# Designing a minibinder against a bacterial DUF2007 protein

The target is a DUF2007 domain-containing protein from bacteria.

Target sequence: MAFSLFRVKYVPVYTAFDVNRAWIVQEKLLCNGIKASIEVESCTQADLCASKASYSVCVPGNKANKAKELLDK

Starting minibinder: DKKYEKLMKMIEQNVANLMESIEKNKFSEEQIQEAEKEIRKFLKLQFKKLRKKLKASGLDDKLVKRRFKKAMKRLRRFFARLKARVKRQ

Computed backbone of the complex, before any changes:
């Protein structure tokens, strides 16, 4: 239980259907000192993406606002 | 020289993380095929760019070429295993 209290939850800040787009975003965040990972999710929403996977760039929750600010530039 | 090795390791780690993420999710056969296509495209592109950078710097690309082949083989084995599992449902 104590270790789960210190575990920073990663949250998505950017999503694409193209791994290379997600990679570019991840590189930008890493270059700015923000840890980032890419997660793959099944796209179960909407007719537009029924057969596609989505790729989300995820960062620690306490860095989400900074990450989103960097990506808006 | 060290920056290229770091970049190669980042690419390899990303592919490993993607495979782990896919294994955690329940994907349809079509979604698995699409993900394999996208991840193979990503791996090929990033290693091609890395080899171009090494060549432009006058550095040997033998290690990168070997690691690319190993990564592609691992990816192929992973998706073959995953597709077989999905079809047995």
């Amino acid at each position: 239980m104590a270790f789960s209290l210190f575990r920073v939850k990663y949250v998505p800040v950017y999503t694409a259907f193209d791994v290379n787009r997600a990679w570019i975003v991840q590189e930008k965040l890493l270059c700015n000192g923000i840890k980032a990972s890419i997660e793959v999710e099944s796209c179960t929403q909407a007719d537009l993406c029924a057969s596609k996977a989505s790729y989300s760039v995820c960062v620690p929750g306490n860095k989400a606002n900074k990450a989103k600010e960097l990506l808006d530039k | 020289d060290k920056k290229y090795e770091k970049l190669m390791k980042m690419i390899e780690q990303n592919v490993a993380n993607l495979m782990e993420s896919i294994e955690k999710n329940k994907f349809s056969e079509e979604q698995i095929q699409e993900a394999e296509k996208e991840i193979r495209k990503f791996l090929k592109l990033q290693f091609k760019k890395l080899r171009k950078k090494l060549k432009a710097s006058g550095l040997d690309d033998k290690l990168v070429k070997r690691r690319f082949k190993k990564a592609m083989k691992r990816l192929r084995r992973f998706f073959a295993r995953l597709k077989a599992r999905v079809k047995r449902q």

Every structure and every effect on binding described here is a computational prediction, and none has been measured.

## The binder's first and second helices

Introducing E30D and A35S into binder helix 2 is predicted to leave binding about where it is. The mutations shorten an acidic side chain and add a small hydroxyl. Neither this candidate nor the starting design settles into a reliable position on the target, so the start remains the current lead.

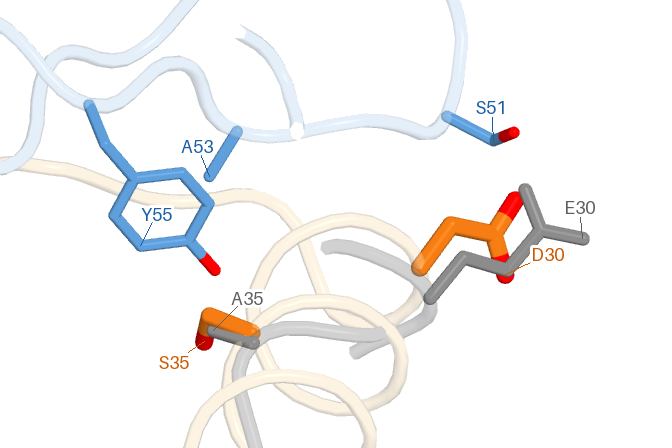
E30D and A35S are shown with target Ser51, Ala53 and Tyr55, with old side chains in gray, new ones in orange and target residues in blue. Dashes in these pictures mark polar contacts in a single prediction; the text follows the consensus of the predictions, so the two can differ.

E38R and Q46E, applied to the same helix, yield a looser binder in the prediction. One reverses a charge and the other adds one. Placement is still uncertain, so no contact can explain the loss, and both are dropped.

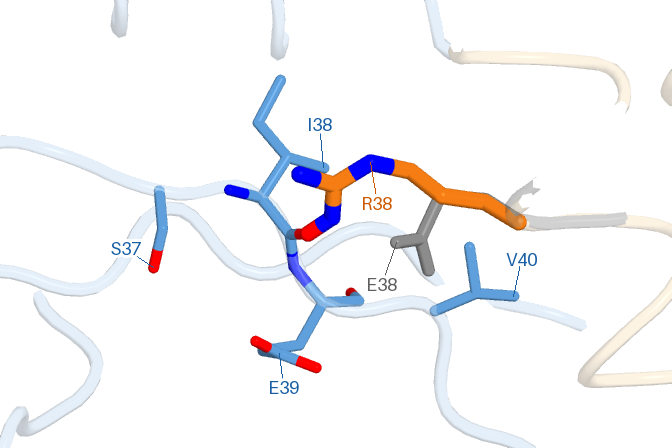
E38R is shown with target Ser37, Ile38, Glu39 and Val40, with the old binder laid onto the new pose.

Compared with the current lead, the candidate carrying N14R in helix 1 and K41R and F42N in helix 2 shows essentially no change in predicted affinity. It is not kept. Since neither design docks convincingly, the tie says little about whether the binder needs its aromatic Phe42.

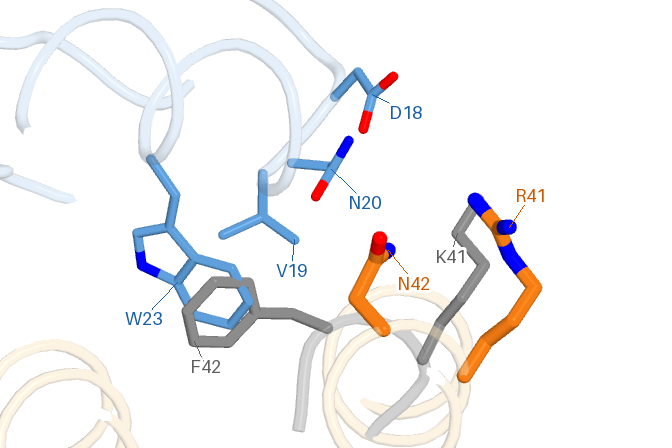
F42N and K41R are shown with target Asp18, Val19, Asn20 and Trp23.

Introducing M10W in helix 1, with Q31E and Q46Y in helix 2, is expected to lower binding. Larger aromatic side chains and an extra acid bring no dependable binding mode, and the cause of the decline cannot be traced. The starting design stays.

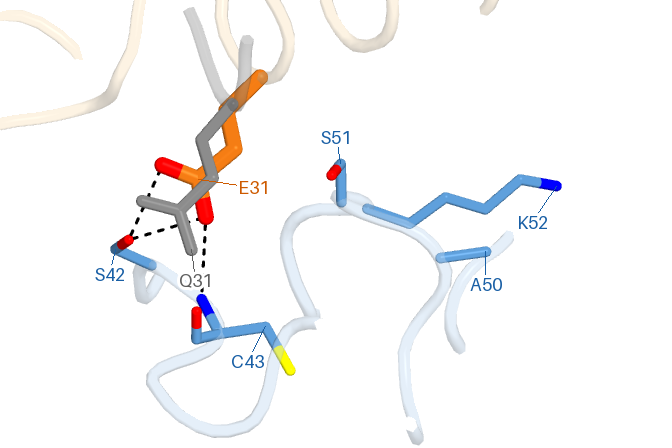
Q31E is shown with target Ser42, Cys43, Ala50, Ser51 and Lys52.

## Helix 1 and the target's helical surface

N14T, applied alone to helix 1, yields a far tighter binder in the prediction. With Asn14 the binder has no well-defined position. Now it does, and its Thr14 rests against target Trp23 while hydrogen bonding to target Gln26. Threonine offers both a methyl group and a hydroxyl, which plausibly suits a spot where an aromatic ring lies beside a polar amide. This candidate becomes the current lead.

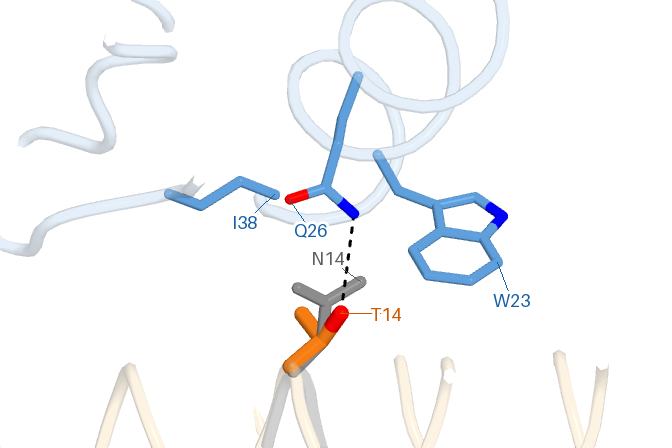
N14T is shown with target Trp23, Gln26 and Ile38.

In comparison to that lead, the binder carrying M10L and E30A shows a gain in predicted affinity. In helix 1, Met10 contacts target Trp23, whereas Leu10 also reaches target Leu30. In helix 2, Glu30 lies against target Ser51, which the smaller Ala30 only grazes. Broader hydrophobic packing is a reasonable explanation, although removing the acid could also help. Both mutations carry forward.

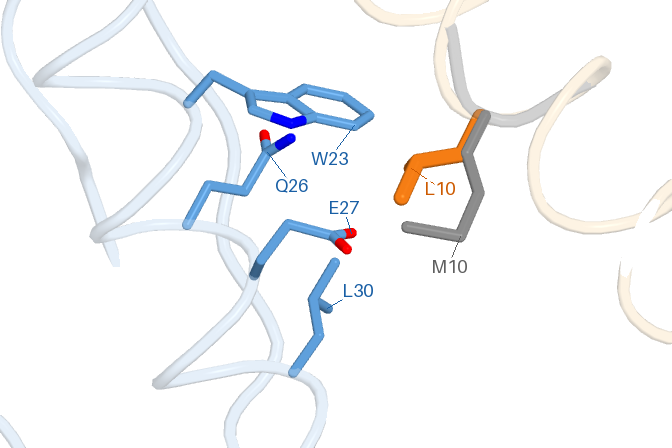
M10L is shown with target Trp23, Gln26, Glu27 and Leu30.

Introducing L10W, T14S and N25I is predicted to lower binding sharply. The model can no longer place the binder with confidence. In the current lead, Leu10 and Thr14 sit on the target's helix, and Asn25, in the loop after helix 1, hydrogen bonds to the backbone of target Val40. Tryptophan may be too bulky, serine lacks threonine's methyl, and isoleucine has no polar group. Any of these could matter, and all are discarded.

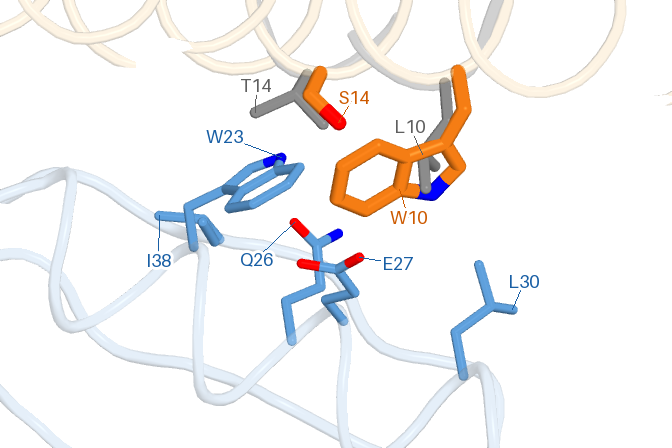
L10W and T14S are shown with target Trp23, Gln26, Glu27, Leu30 and Ile38.

## Around the edges of the interface

E38Q in helix 2 and F79M in helix 3 yield a binder computed to be about equivalent to the current lead. Binder Glu38 sits near target Asp18, a pairing of like charges. Neutral Gln38 instead hydrogen bonds to the backbone of target Val19 and leans on target Tyr55, while binder Phe27 picks up target Ala53. Position 79 makes no lasting contact either way. The contacts look better, yet bring no clear benefit, and the lead is unchanged.

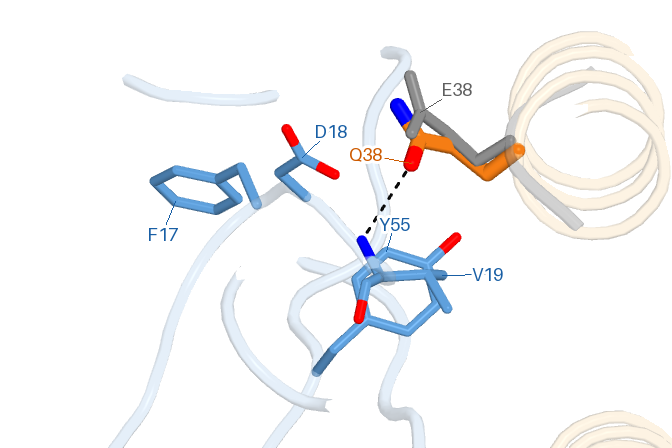
E38Q is shown with target Phe17, Asp18, Val19 and Tyr55.

Relative to the current lead, the candidate with L7P shows no real change in modelled affinity. Leu7, early in helix 1, touches target Trp23, and Pro7 does not. Binder Gln31 also loses its packing and backbone hydrogen bond with target Lys52. Proline usually disrupts helices, so the tolerance may reflect how near this position is to the helix's start. Leu7 is retained.

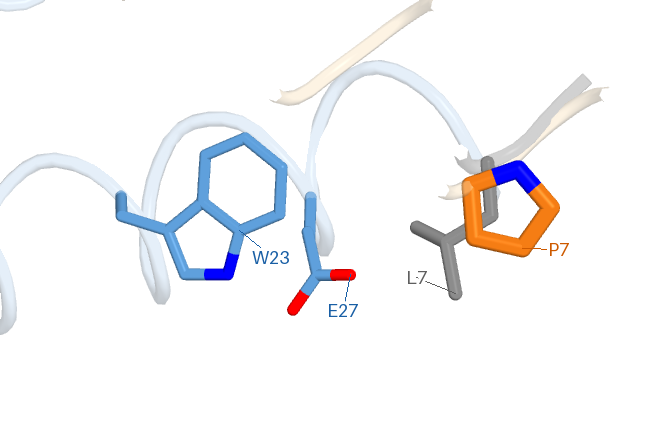
L7P is shown with target Trp23 and Glu27.

Introducing K26N into the binder's loop is expected to leave binding intact. Neither lysine nor asparagine engages the target consistently here, which probably explains why the charge is dispensable. The lead keeps Lys26.

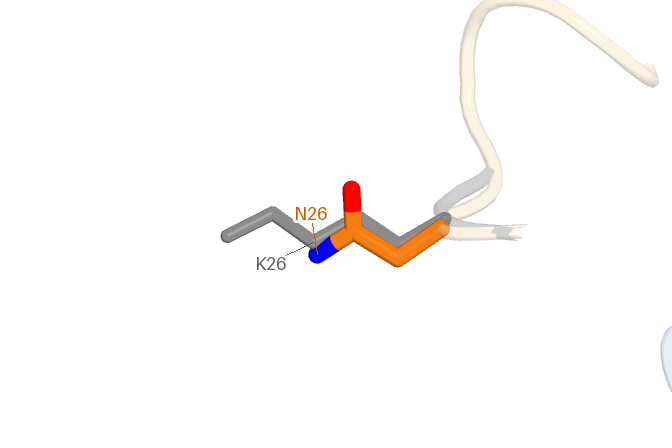
K26N is shown with no target residue close enough to be drawn.

## The target's strands and the adjoining loops

N25K and E34N, applied together, yield a tighter binder in the model. Like Asn25, binder Lys25 hydrogen bonds to the backbone of target Val40, but it adds salt bridges to target Glu39 and Glu41. In helix 2, Asn34 preserves the packing of Glu34 on target Lys52 and adds a hydrogen bond to the backbone of target Ala53. Binder Ser21 also gains a hydrogen bond to target Glu39. A positive charge should suit this acidic strand, though the two mutations' contributions cannot be separated. Both enter the current lead.

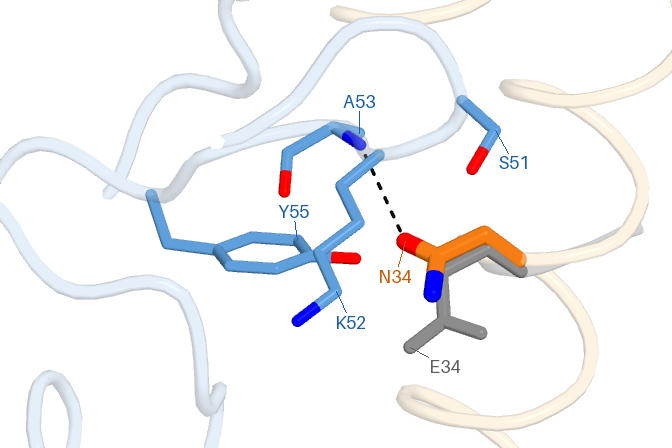
E34N is shown with target Ser51, Lys52, Ala53 and Tyr55.

Compared with this lead, the binder carrying L18Q, A35G and F42L shows a large loss of predicted affinity. Its position on the target becomes uncertain. Beforehand, Leu18 in helix 1 nestles against target Ile38, Val40 and Tyr55. In helix 2, Ala35 just brushes target Ala53 and Tyr55, and Phe42 covers target Val19, Asn20 and Trp23. A polar amide on a hydrophobic patch, a helix-loosening glycine and a missing aromatic ring are all plausible causes. None of the mutations is kept.

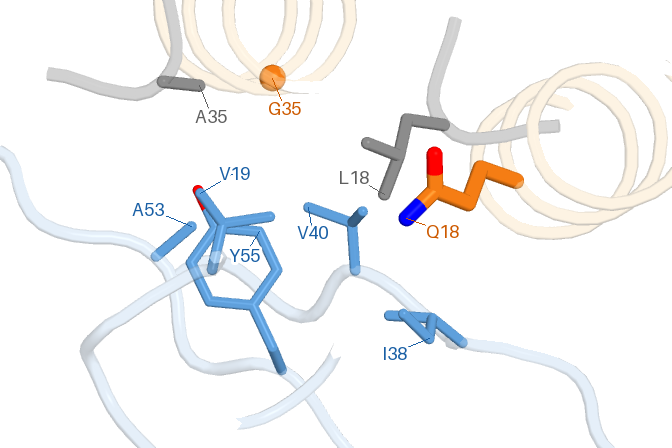
L18Q and A35G are shown with target Val19, Ile38, Val40, Ala53 and Tyr55.

Introducing K25R and A30V is predicted to lower binding greatly. Binder Arg25 keeps the hydrogen bond to the backbone of target Val40 and lies against target Glu41, but the lysine's salt bridges disappear. Val30, like Ala30, contacts target Ser51. Next door, binder Gln31 loses its hydrogen bond to target Ser42 and its hold on target Lys52, although binder Asn34 gains a bond to the backbone of target Ser51. Preserving a charge need not preserve its geometry, and the branched valine may also disturb this corner. The lead stands.

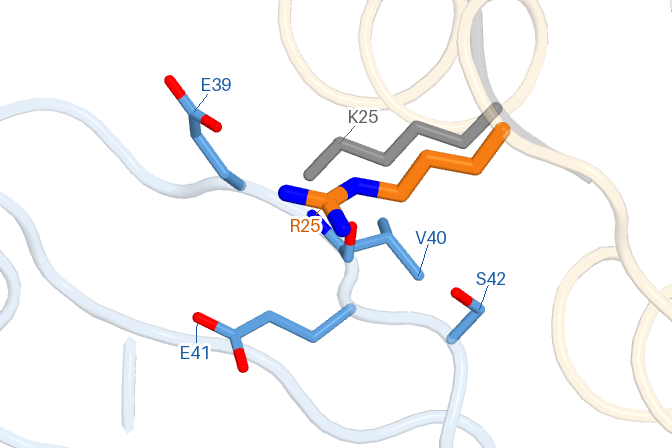
K25R is shown with target Glu39, Val40, Glu41 and Ser42.

## Helix 1 across the target's helix and strands

D1S, L18M and K24R, applied to the current lead, yield a binder predicted to be tighter. Binder Met18 keeps the leucine's contacts with target Ile38, Val40 and Tyr55 and extends to target Val19, perhaps because it is longer and more flexible. At the end of helix 1, Arg24 forms a salt bridge with target Glu39, where Lys24 has no stable partner. Binder Gln31 adds packing on target Ser42, while position 1 stays off the interface. The three carry forward together, with no way to divide the credit.

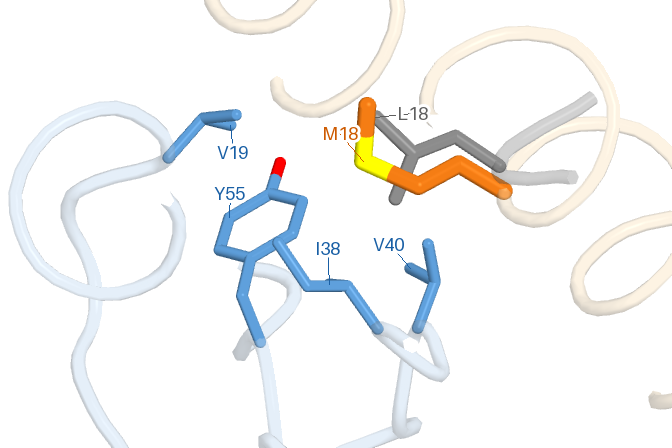
L18M is shown with target Val19, Ile38, Val40 and Tyr55.

Against the updated lead, the candidate with I11M, T14V and A30S shows a loss of computed affinity. Binder positions 11 and 14 still contact target Trp23, and position 30 still meets target Ser51. Valine resembles threonine in shape but has no hydroxyl, so the hydrogen bond to target Gln26 is gone. That is the likeliest cause, though the other mutations may contribute. All are rejected.

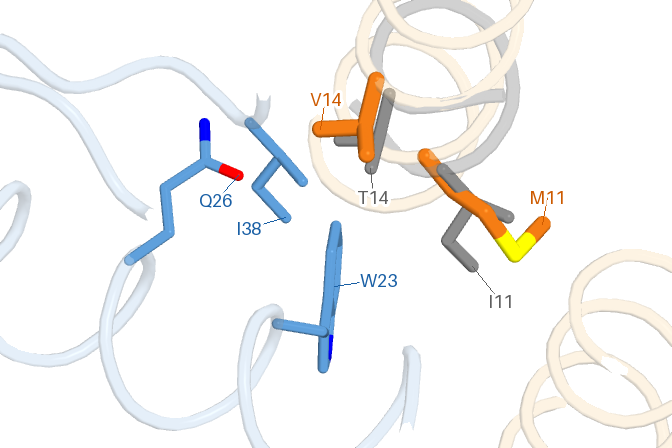
T14V and I11M are shown with target Trp23, Gln26 and Ile38.

Introducing M18F, K25V and F42L is expected to lower binding substantially. Binder Phe18 no longer reaches target Ile38. Val25 gives up the lysine's salt bridges and backbone hydrogen bond, and merely skims target Ser42. Leu42 retains the contacts of Phe42 with target Val19 and Trp23 and adds target Asn20. Elsewhere, binder Ser21 and Gln46 lose their hydrogen bonds to target Glu39 and Asn20, respectively, and Gln31 comes away from packing on target Ser42. New contacts from binder Phe27 and Glu38 apparently do not make up for these largely polar losses. The lead is retained.

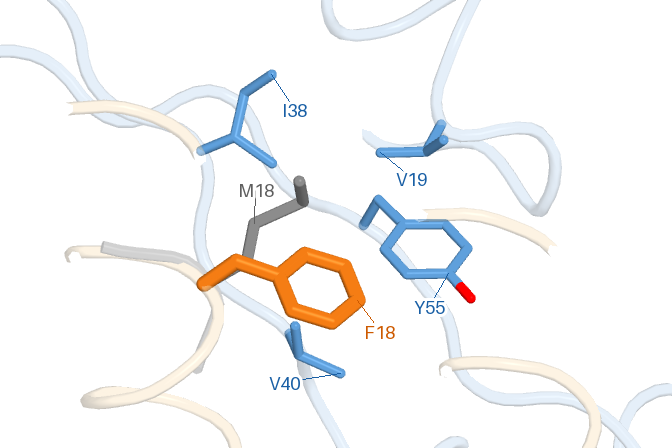
M18F is shown with target Val19, Ile38, Val40 and Tyr55.

## What the predictions favor

The best design overall carries D1S, M10L, N14T, L18M, K24R, N25K, E30A and E34N. It has a confidently modelled interface and is predicted to bind far better than the start.

Final sequence: SKKYEKLMKLIEQTVANMMESIERKKFSEAQIQNAEKEIRKFLKLQFKKLRKKLKASGLDDKLVKRRFKKAMKRLRRFFARLKARVKRQ

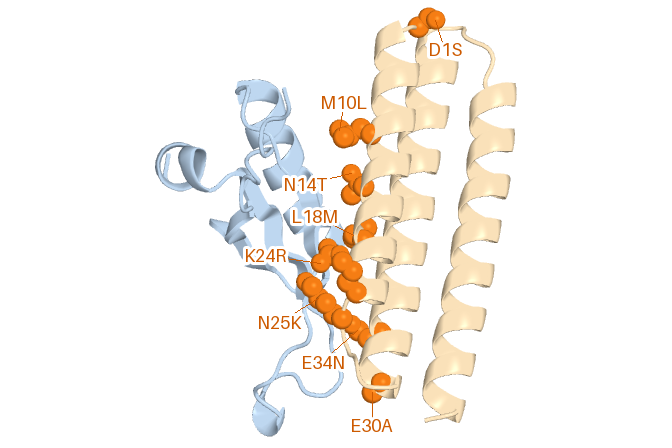
The final complex is shown with the target in pale blue, the binder in pale orange and the side chains that differ from the start as orange spheres.

On the target's helix, the predictions favor hydrophobic cover for Trp23, supplied by binder Leu7, Leu10, Ile11 and Phe42, though Leu7 appears dispensable. Binder Thr14 has the strongest support of any choice, combining packing on that ring with a hydrogen bond to target Gln26.

The target patch of Val19, Ile38, Val40 and Tyr55 appears to want a flexible, nonaromatic hydrophobic side chain such as binder Met18. The acidic target residues Glu39 and Glu41 favor positive charges placed to reach them, here binder Arg24 and Lys25. Along the target loop from Ser51 to Ala53, the favored arrangement is a small binder Ala30 with the hydrogen-bonding amides of Gln31 and Asn34.

The predictions argue against replacing binder Thr14 with serine or valine, or Lys25 with arginine or a hydrophobic residue. They also caution against tryptophan at binder position 10, glutamine or phenylalanine at 18, valine or serine at 30, and leucine at 42. Each of these appears only alongside other mutations, so the warnings remain inferences.